Student: The target is shikimate kinase from Eubacteriales: MKNVILIGFMGAGKTTVGERYAKKHGLPMVDTDWLIEERAGMTISEIFAQKGEDEFRRTETAVLQTLLSDTQEKVISVGGGLPLREENRRLLKQLGTVIYLEVNPDTVLKRLKGDTTRPLLQGGDVTRRVEELIAARGPIYREAAGLIVDVNGRSVGEIVTELEERMGFE

The starting nanobody, numbered sequentially rather than by an antibody scheme, is: QGQLVESGGGLVQPGGSLRLSCADAGDDFSLSTMAWYRQAPGKERELVARITSNGRTLYADFVKGRFTISRDNAKSTLYLQMNSLKPEDTAMYYCARWSVIEDNKLYWGQGTRVTVSA

The two are predicted to dock like this:
């Protein structure tokens, strides 16, 4: 089984890069958050509120186990919190090539500013929290990954080209 | 991660009004979807109203235009204006936040009690 698996912090471009790569190579694309919602019959927000965090985390793992039984090669975009549990990291490595799309705090903050209608990001509280989360998660994503690709300051096309080169598509 | 602290509950007569507030010390309040839930004695916790970071709202059917959810991102405060209160609105009211930067991890407040009785 040789899926193309994208992990990383929010704002790294996992969905956009994944969609472009999948389209270019004629592969299906899935997102673990989409699969979680489909399996649960409700949104992730509803799962947290109605079923609790433990059930959400069990559903994350169940989705990975279901993907292991699927023989069709695809691109998988992975929710940012999913790789934080060791059991899930083991399952991701069995699924295929895990690619960490590495993003710095500045890039994340620019993406967050573009997603709000009222940019109230003045001061350093969101900045500091993003820096802390990236620093805490970085070693975990690096451990999970077979490839690490820096996405800062690069176009989607440049990132896809690097993925093609490192995945052996010449 | 922050703490959510509700206030503004109390005893009110039917037909009366209350304004609930939820102060959030979380660093990503302005980016997060927020909600009010309630739990009446012997019942499961239920959604009252939800508001996204860009102001889109969703109300439970039982609200029927009586309540208004709003947010003040500069003050990191969520509000629920409750008008035309009925005895069946008696419940503990909880503030909820799904942290966007923590992949929608849910945080709950401790709740504020609303009692509607003659």
């Amino acid at each position: 089984m040789k899926n193309v698996i994208l992990i990383g912090f929010m704002g790294a471009g996992k969905t956009t890069v994944g969609e472009r790569y999948a389209k270019k190579h004629g592969l299906p694309m899935v997102d673990t958050d989409w699969l979680i919602e489909e399996r649960a019959g409700m949104t992730i927000s509803e799962i947290f509120a109605q079923k609790g965090e433990d059930e959400f985390r069990r559903t994350e793992t169940a989705v990975l186990q279901t993907l292991l039984s699927d023989t069709q090669e695809k691109v998988i975009s992975v929710g940012g919190g999913l790789p934080l549990r060791e059991e899930n990291r083991r399952l991701l490595k069995q699924l295929g090539t895990v690619i960490y799309l590495e993003v710095n705090p500045d890039t994340v903050l620019k993406r967050l500013k573009g997603d709000t209608t009222r940019p109230l990001l003045q001061g350093g509280d969101v900045t500091r929290r993003v820096e802390e989360l990236i620093a805490a998660r970085g070693p975990i994503y690096r451990e999970a990954a077979g490839l690490i690709v820096d996405v800062n300051g690069r176009s989607v096309g440049e990132i896809v080209t690097e993925l093609e080169e490192r995945m052996g598509f010449e | 991660q922050g703490q959510l602290v509700e206030s503004g509950g109390g005893l009110v007569q039917p037909g009366g009004s209350l304004r609930l507030s939820c102060a959030d010390a979380g660093d990503d309040f302005s980016l997060s979807t927020m909600a009010w839930y309630r739990q009446a004695p012997g019942k499961e916790r239920e959604l009252v109203a939800r508001i996204t970071s860009n102001g889109r709202t969703l109300y439970a059917d039982f609200v029927k235009g009586r309540f208004t959810i709003s947010r003040d991102n500069a003050k990191s405060t969520l509000y629920l204006q409750m008008n035309s209160l009925k005895p069946e609105d008696t419940a503990m009211y909880y503030c909820a936040r799904w942290s966007v930067i923590e992949d929608n991890k849910l945080y709950w407040g401790q709740g504020t009690r609303v009692t509607v009785s003659a």

Tutor: All the structures and binding effects we discuss are computed predictions, not measurements.

Student: The first round is Asp103Thr. In the binder's CDR3, Asp103 hydrogen-bonds to the backbone of target Gly80 and Gly81, rests against Gly80 and forms a salt bridge with Arg137. Is the variant predicted to bind less or more avidly?

Tutor: Far less avidly, with no reliable pose predicted. Threonine is uncharged and branched, so it probably cannot replace a carboxylate that engages both the glycine loop and the arginine.

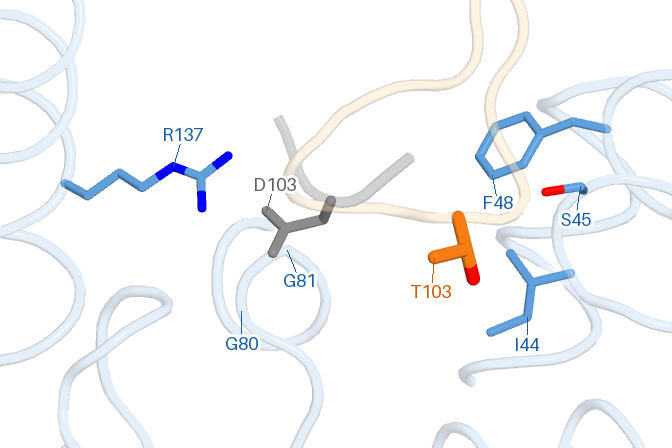
Asp103Thr near target Gly80, Gly81 and Arg137, with the old side chain gray, the new one orange and target residues blue. In every panel, a dashed line is a polar contact in that particular model; the text goes by what most predictions agree on, which may be fewer bonds.

Student: Would ordering Asp103Gly, at that same site, give me a better predicted binder?

Tutor: No, a far worse one, again without a dependable pose. Glycine takes up almost no room, which suggests that the missing carboxylate matters more than crowding.

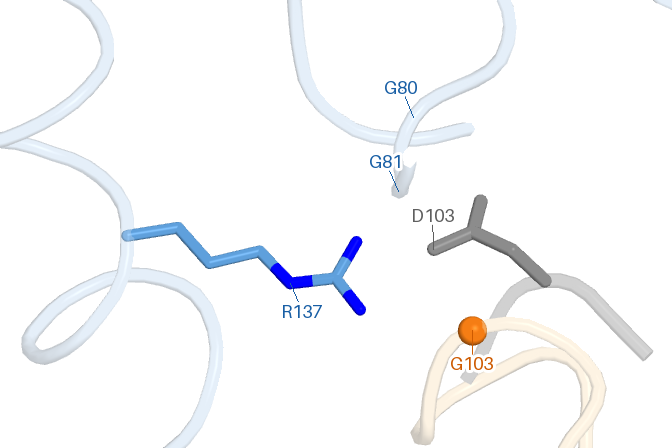
Asp103Gly beside target Gly80, Gly81 and Arg137.

Student: Next door, binder Glu102 forms a salt bridge with target Arg129 and lies against Leu133. How would Glu102Asp change the modelled interaction?

Tutor: It would weaken it greatly, leaving the predicted placement uncertain. The charge is kept, so length is the likely issue: aspartate is one carbon shorter and may not reach those partners.

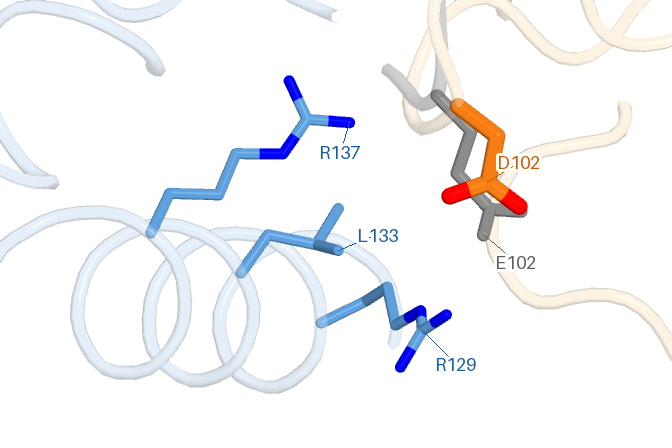
Glu102Asp with target Arg129, Leu133 and Arg137.

Student: Leu106 in CDR3 sits against target Phe48 and Ala49. True or false: Leu106His makes a weaker predicted binder.

Tutor: True, much weaker, and no convincing complex emerges. This greasy patch on a target helix probably suits leucine better than a polar ring that is costly to take out of water.

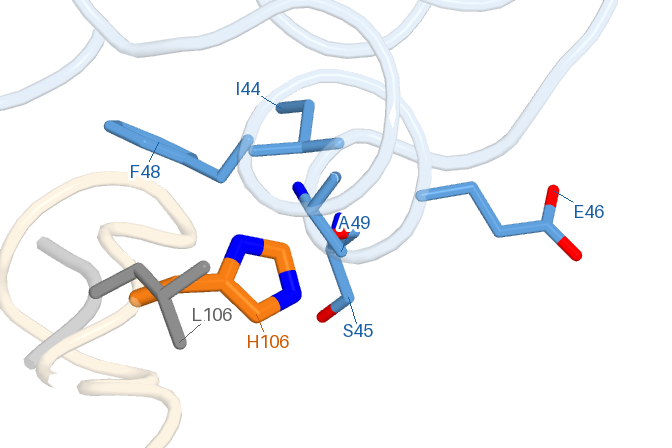
Leu106His near target Phe48 and Ala49.

Student: In CDR1, Asp27 touches target Asp125 and Arg129, bringing two negative charges close. Is Asp27Arg expected to bind less or more avidly?

Tutor: More avidly in the prediction, so it becomes the parent, the design we build on. Arg27 still touches target Asp125, and gains a salt bridge with Glu132 and a backbone-to-backbone hydrogen bond with Val126. These gains and the relief of acid-acid repulsion seem to outweigh having the target's positive Arg128 and Arg129 nearby.

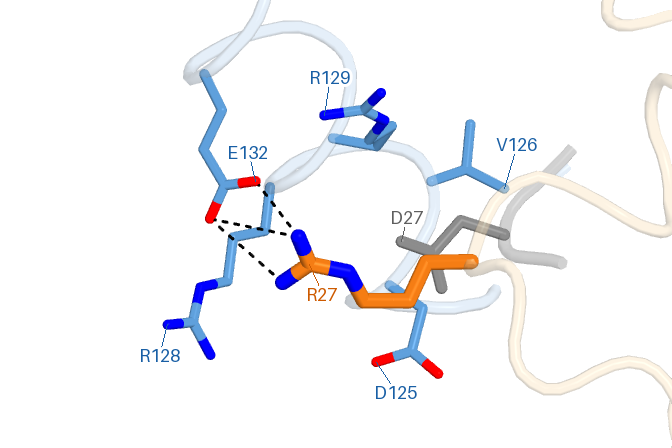
Asp27Arg among target Asp125, Val126, Arg128, Arg129 and Glu132.

Student: The binder's neighbouring Asp28 only grazes target Val126. Would Asp28Met give me a better predicted binder than the parent?

Tutor: No, a far worse one, with no trustworthy pose. So faint a contact doesn't explain the loss, though the aspartate may help shape CDR1.

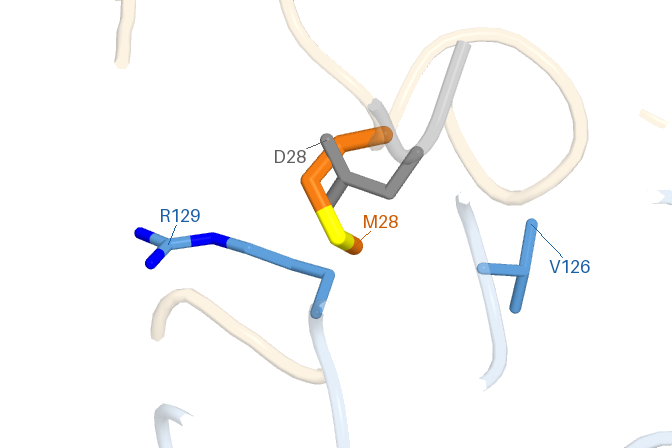
Asp28Met near target Val126 and Arg129.

Student: Asn104 in CDR3 lightly brushes target Ile44, Ser45 and Phe48. What would Asn104Leu do to the interaction?

Tutor: It is predicted to weaken it sharply, and the nanobody finds no clear position. Those light contacts offer little explanation. Perhaps the loop needs a small polar residue here to present Asp103.

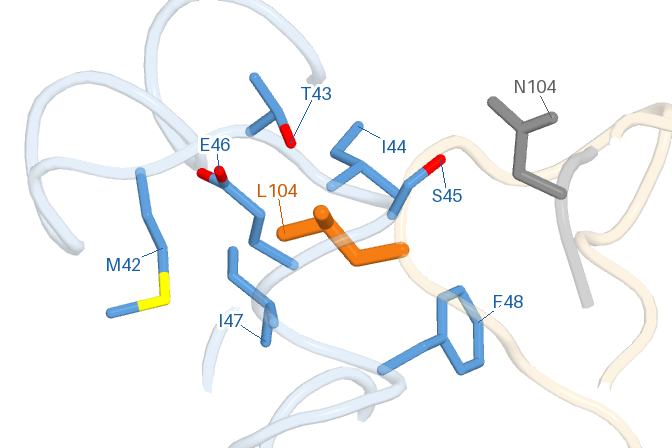
Asn104Leu beside target Ile44, Ser45 and Phe48.

Student: Binder Arg27 pairs with target Glu132, touches Asp125 and bonds to the Val126 backbone. True or false: Arg27Tyr weakens predicted binding.

Tutor: True, so Arg27 stays. Tyrosine lies against target Asp125, Val126 and Arg129 and hydrogen-bonds to Arg129, but the salt bridge goes and the pose shifts. Binder Ile101 gains contact with target Met10, while Leu31 loses target Val126, Glu102 loses target Leu133, and Asp103 loses its hydrogen bond to target Gly80. The new contacts apparently fail to repay those losses.

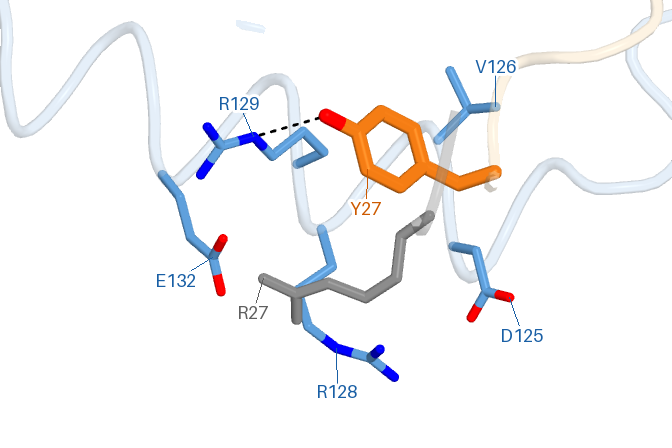
Arg27Tyr with target Asp125, Val126, Arg129 and Glu132.

Student: Val100 in CDR3 just reaches target Met10. Should Val100Arg bind less or more avidly than the parent?

Tutor: More avidly, as computed, and it joins Arg27 in the new parent. Arg100 rests against target Met10 and Leu112 and forms a salt bridge with Asp115. Its long stem probably covers nonpolar surface while carrying the charge out to an acidic partner.

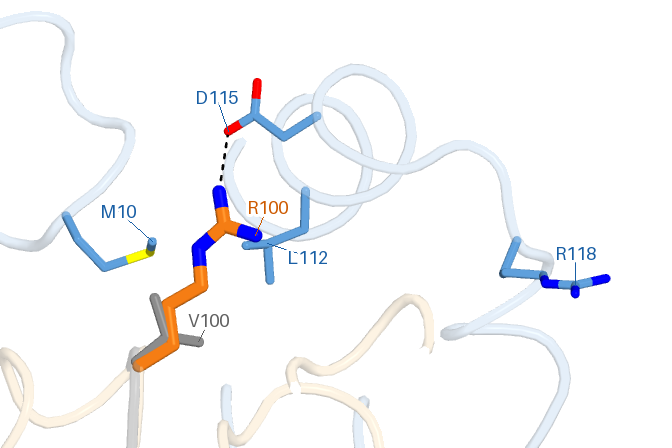
Val100Arg near target Met10, Leu112 and Asp115.

Student: Trp98 in CDR3 leans on target Ser45 and hydrogen-bonds to its backbone. Would ordering Trp98Arg get me a better binder?

Tutor: No, it is predicted to be far worse and has no settled pose. Arginine can donate hydrogen bonds too, but its flexible, charged chain is probably a poor substitute for a broad, rigid ring.

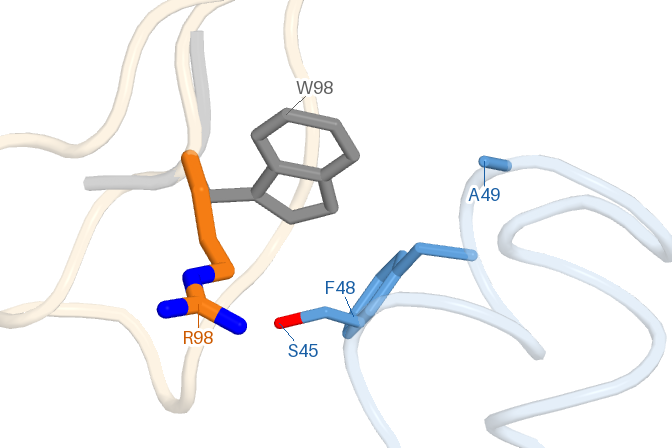
Trp98Arg beside target Ser45, Phe48 and Ala49.

Student: Binder Asp28 now skims target Arg129, and Asp103 still holds target Gly80, Gly81 and Arg137. How would Asp28Thr + Asp103Ser change the interaction?

Tutor: The modelled interaction would be far weaker, with no reliable arrangement. Losing the Asp103 carboxylate could be enough, but both positions have been sensitive alone, so the blame can't be divided.

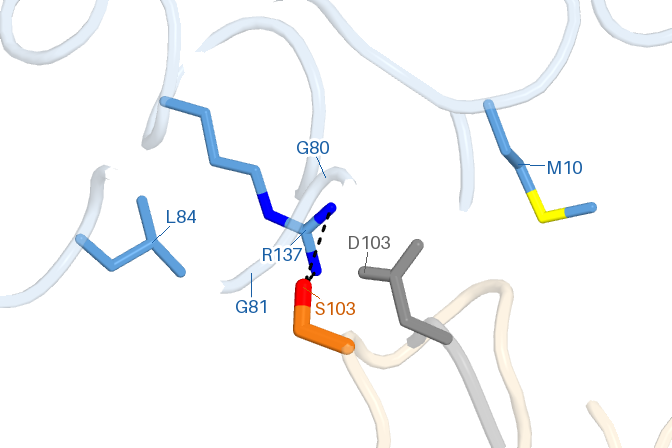
The Asp103Ser mutation with target Gly80, Gly81 and Arg137.

Student: Binder Trp98 engages target Ser45, while Arg100 meets target Met10, Leu112 and Asp115. True or false: Trp98Asn + Arg100Tyr lowers predicted affinity.

Tutor: True, by a lot, and the pose is unresolved. Asparagine offers much less surface than tryptophan, and tyrosine cannot form the salt bridge. Either or both could be responsible.

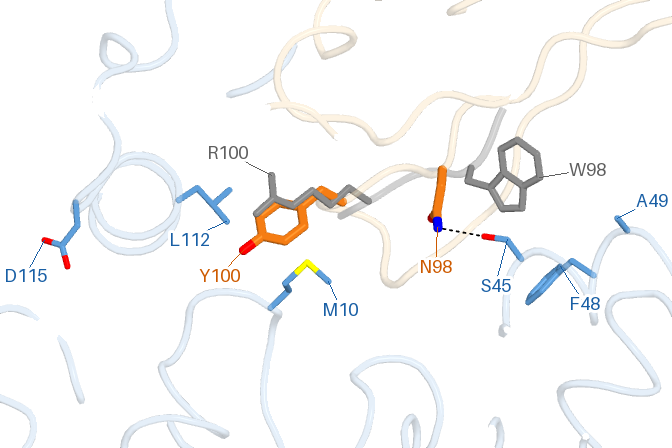
Trp98Asn + Arg100Tyr near target Met10, Ser45, Leu112 and Asp115.

Student: In CDR1, Ser30 faintly contacts target Leu120 and Val126, and Thr33 has no consistent target partner. Is Ser30Val + Thr33Asp predicted to bind less or more avidly?

Tutor: More avidly in the model, so both pass into the parent. The contacts don't explain why. Val30 only brushes the same residues, and Asp33 also lacks a steady partner. Binder Leu31 even loses target Val126, and Arg100 loses target Leu112. A change in loop shape is possible, but neither mutation can be credited alone.

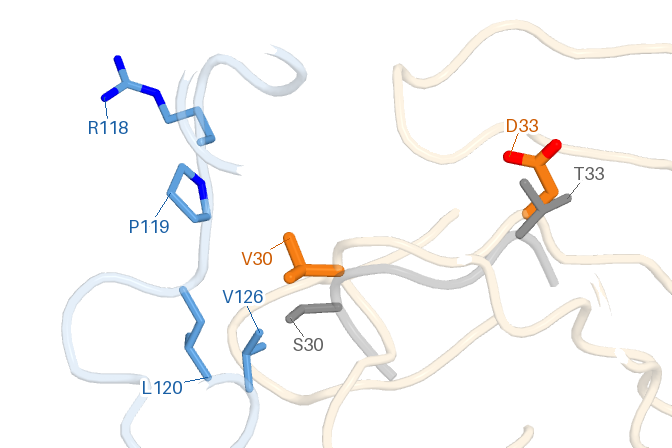
Ser30Val + Thr33Asp with target Arg118, Pro119, Leu120 and Val126.

Student: Binder Asn104 remains in light contact with target Ile44, Ser45 and Phe48. Would Asn104Tyr give me a better predicted binder?

Tutor: No, a much worse one that cannot be placed with confidence. Leucine and tyrosine are both bulkier and more hydrophobic than asparagine, so limited room or a need for its amide could explain both results.

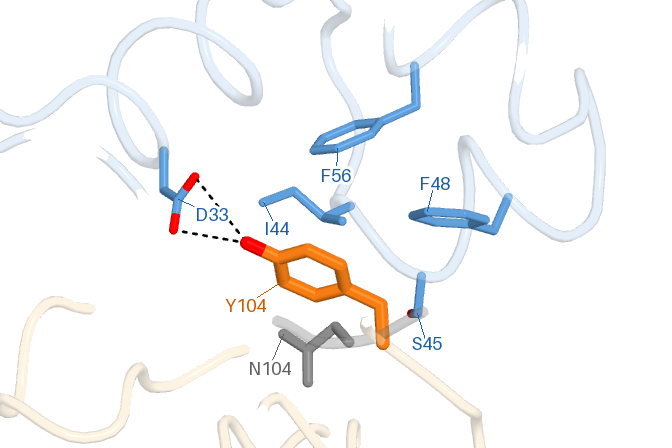
Asn104Tyr among target Ile44, Ser45, Phe48 and Phe56.

Student: Binder Trp98 still rests on target Ser45 and bonds to its backbone. How would Trp98Phe change the interaction?

Tutor: It is expected to weaken it, so the parent stands. Phenylalanine still touches Ser45 but loses the hydrogen bond. Binder Leu31 regains target Val126, while Arg100 loses target Met10. The drop is milder than with arginine, suggesting that an aromatic ring does part of the job and tryptophan's NH adds to it.

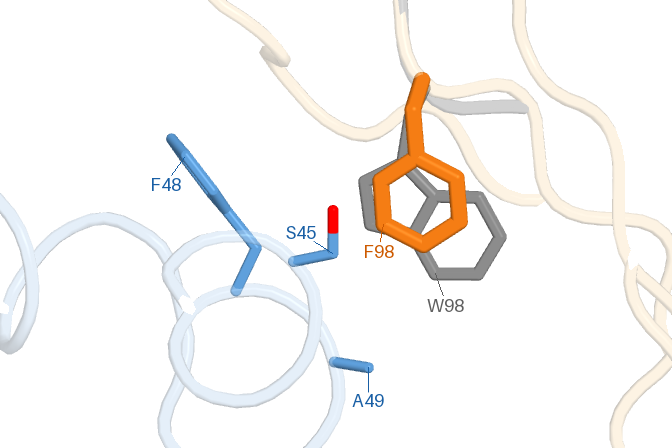
Trp98Phe beside target Ser45, Phe48 and Ala49.

Student: Which design ranks best overall?

Tutor: Asp27Arg + Ser30Val + Thr33Asp + Val100Arg, which has a confidently modelled interface and is predicted to bind far better than the start: QGQLVESGGGLVQPGGSLRLSCADAGRDFVLSDMAWYRQAPGKERELVARITSNGRTLYADFVKGRFTISRDNAKSTLYLQMNSLKPEDTAMYYCARWSRIEDNKLYWGQGTRVTVSA

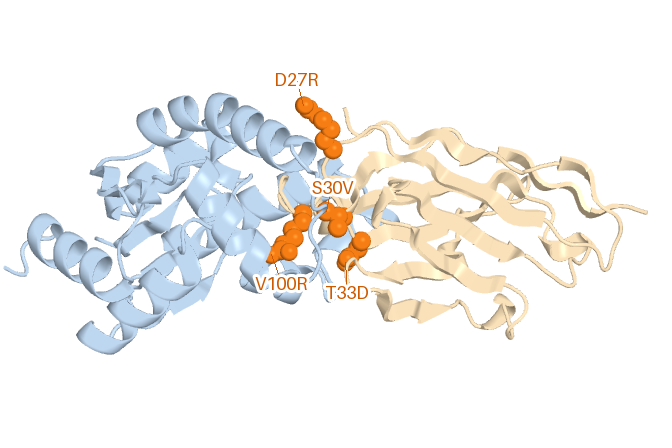
The whole final complex, with the target pale blue, the binder pale orange and side chains that differ from the start as orange spheres.

Student: What does this target want from a binder?

Tutor: The predictions favor two precisely placed acids in CDR3: Asp103 for the target's Gly80, Gly81 and Arg137, and the longer Glu102 for its Arg129. They also favor arginines at binder positions 27 and 100, reaching target Glu132 and Asp115.

Around these charges they favor nonpolar contact. Binder Trp98 offers target Ser45 both a ring and a hydrogen bond, and Leu106 covers target Phe48 and Ala49. Binder Leu31, Ile101, Tyr37 and Trp108 add packing, though no round tests them. Val30 and Asp33 are favored as a pair, for unclear reasons.

The predictions argue against removing the acid at binder position 103, shortening it at 102, putting a polar ring at 106 or replacing Trp98. They also discourage larger hydrophobic residues at Asp28 and Asn104: a residue that hardly meets the target is not necessarily free to change.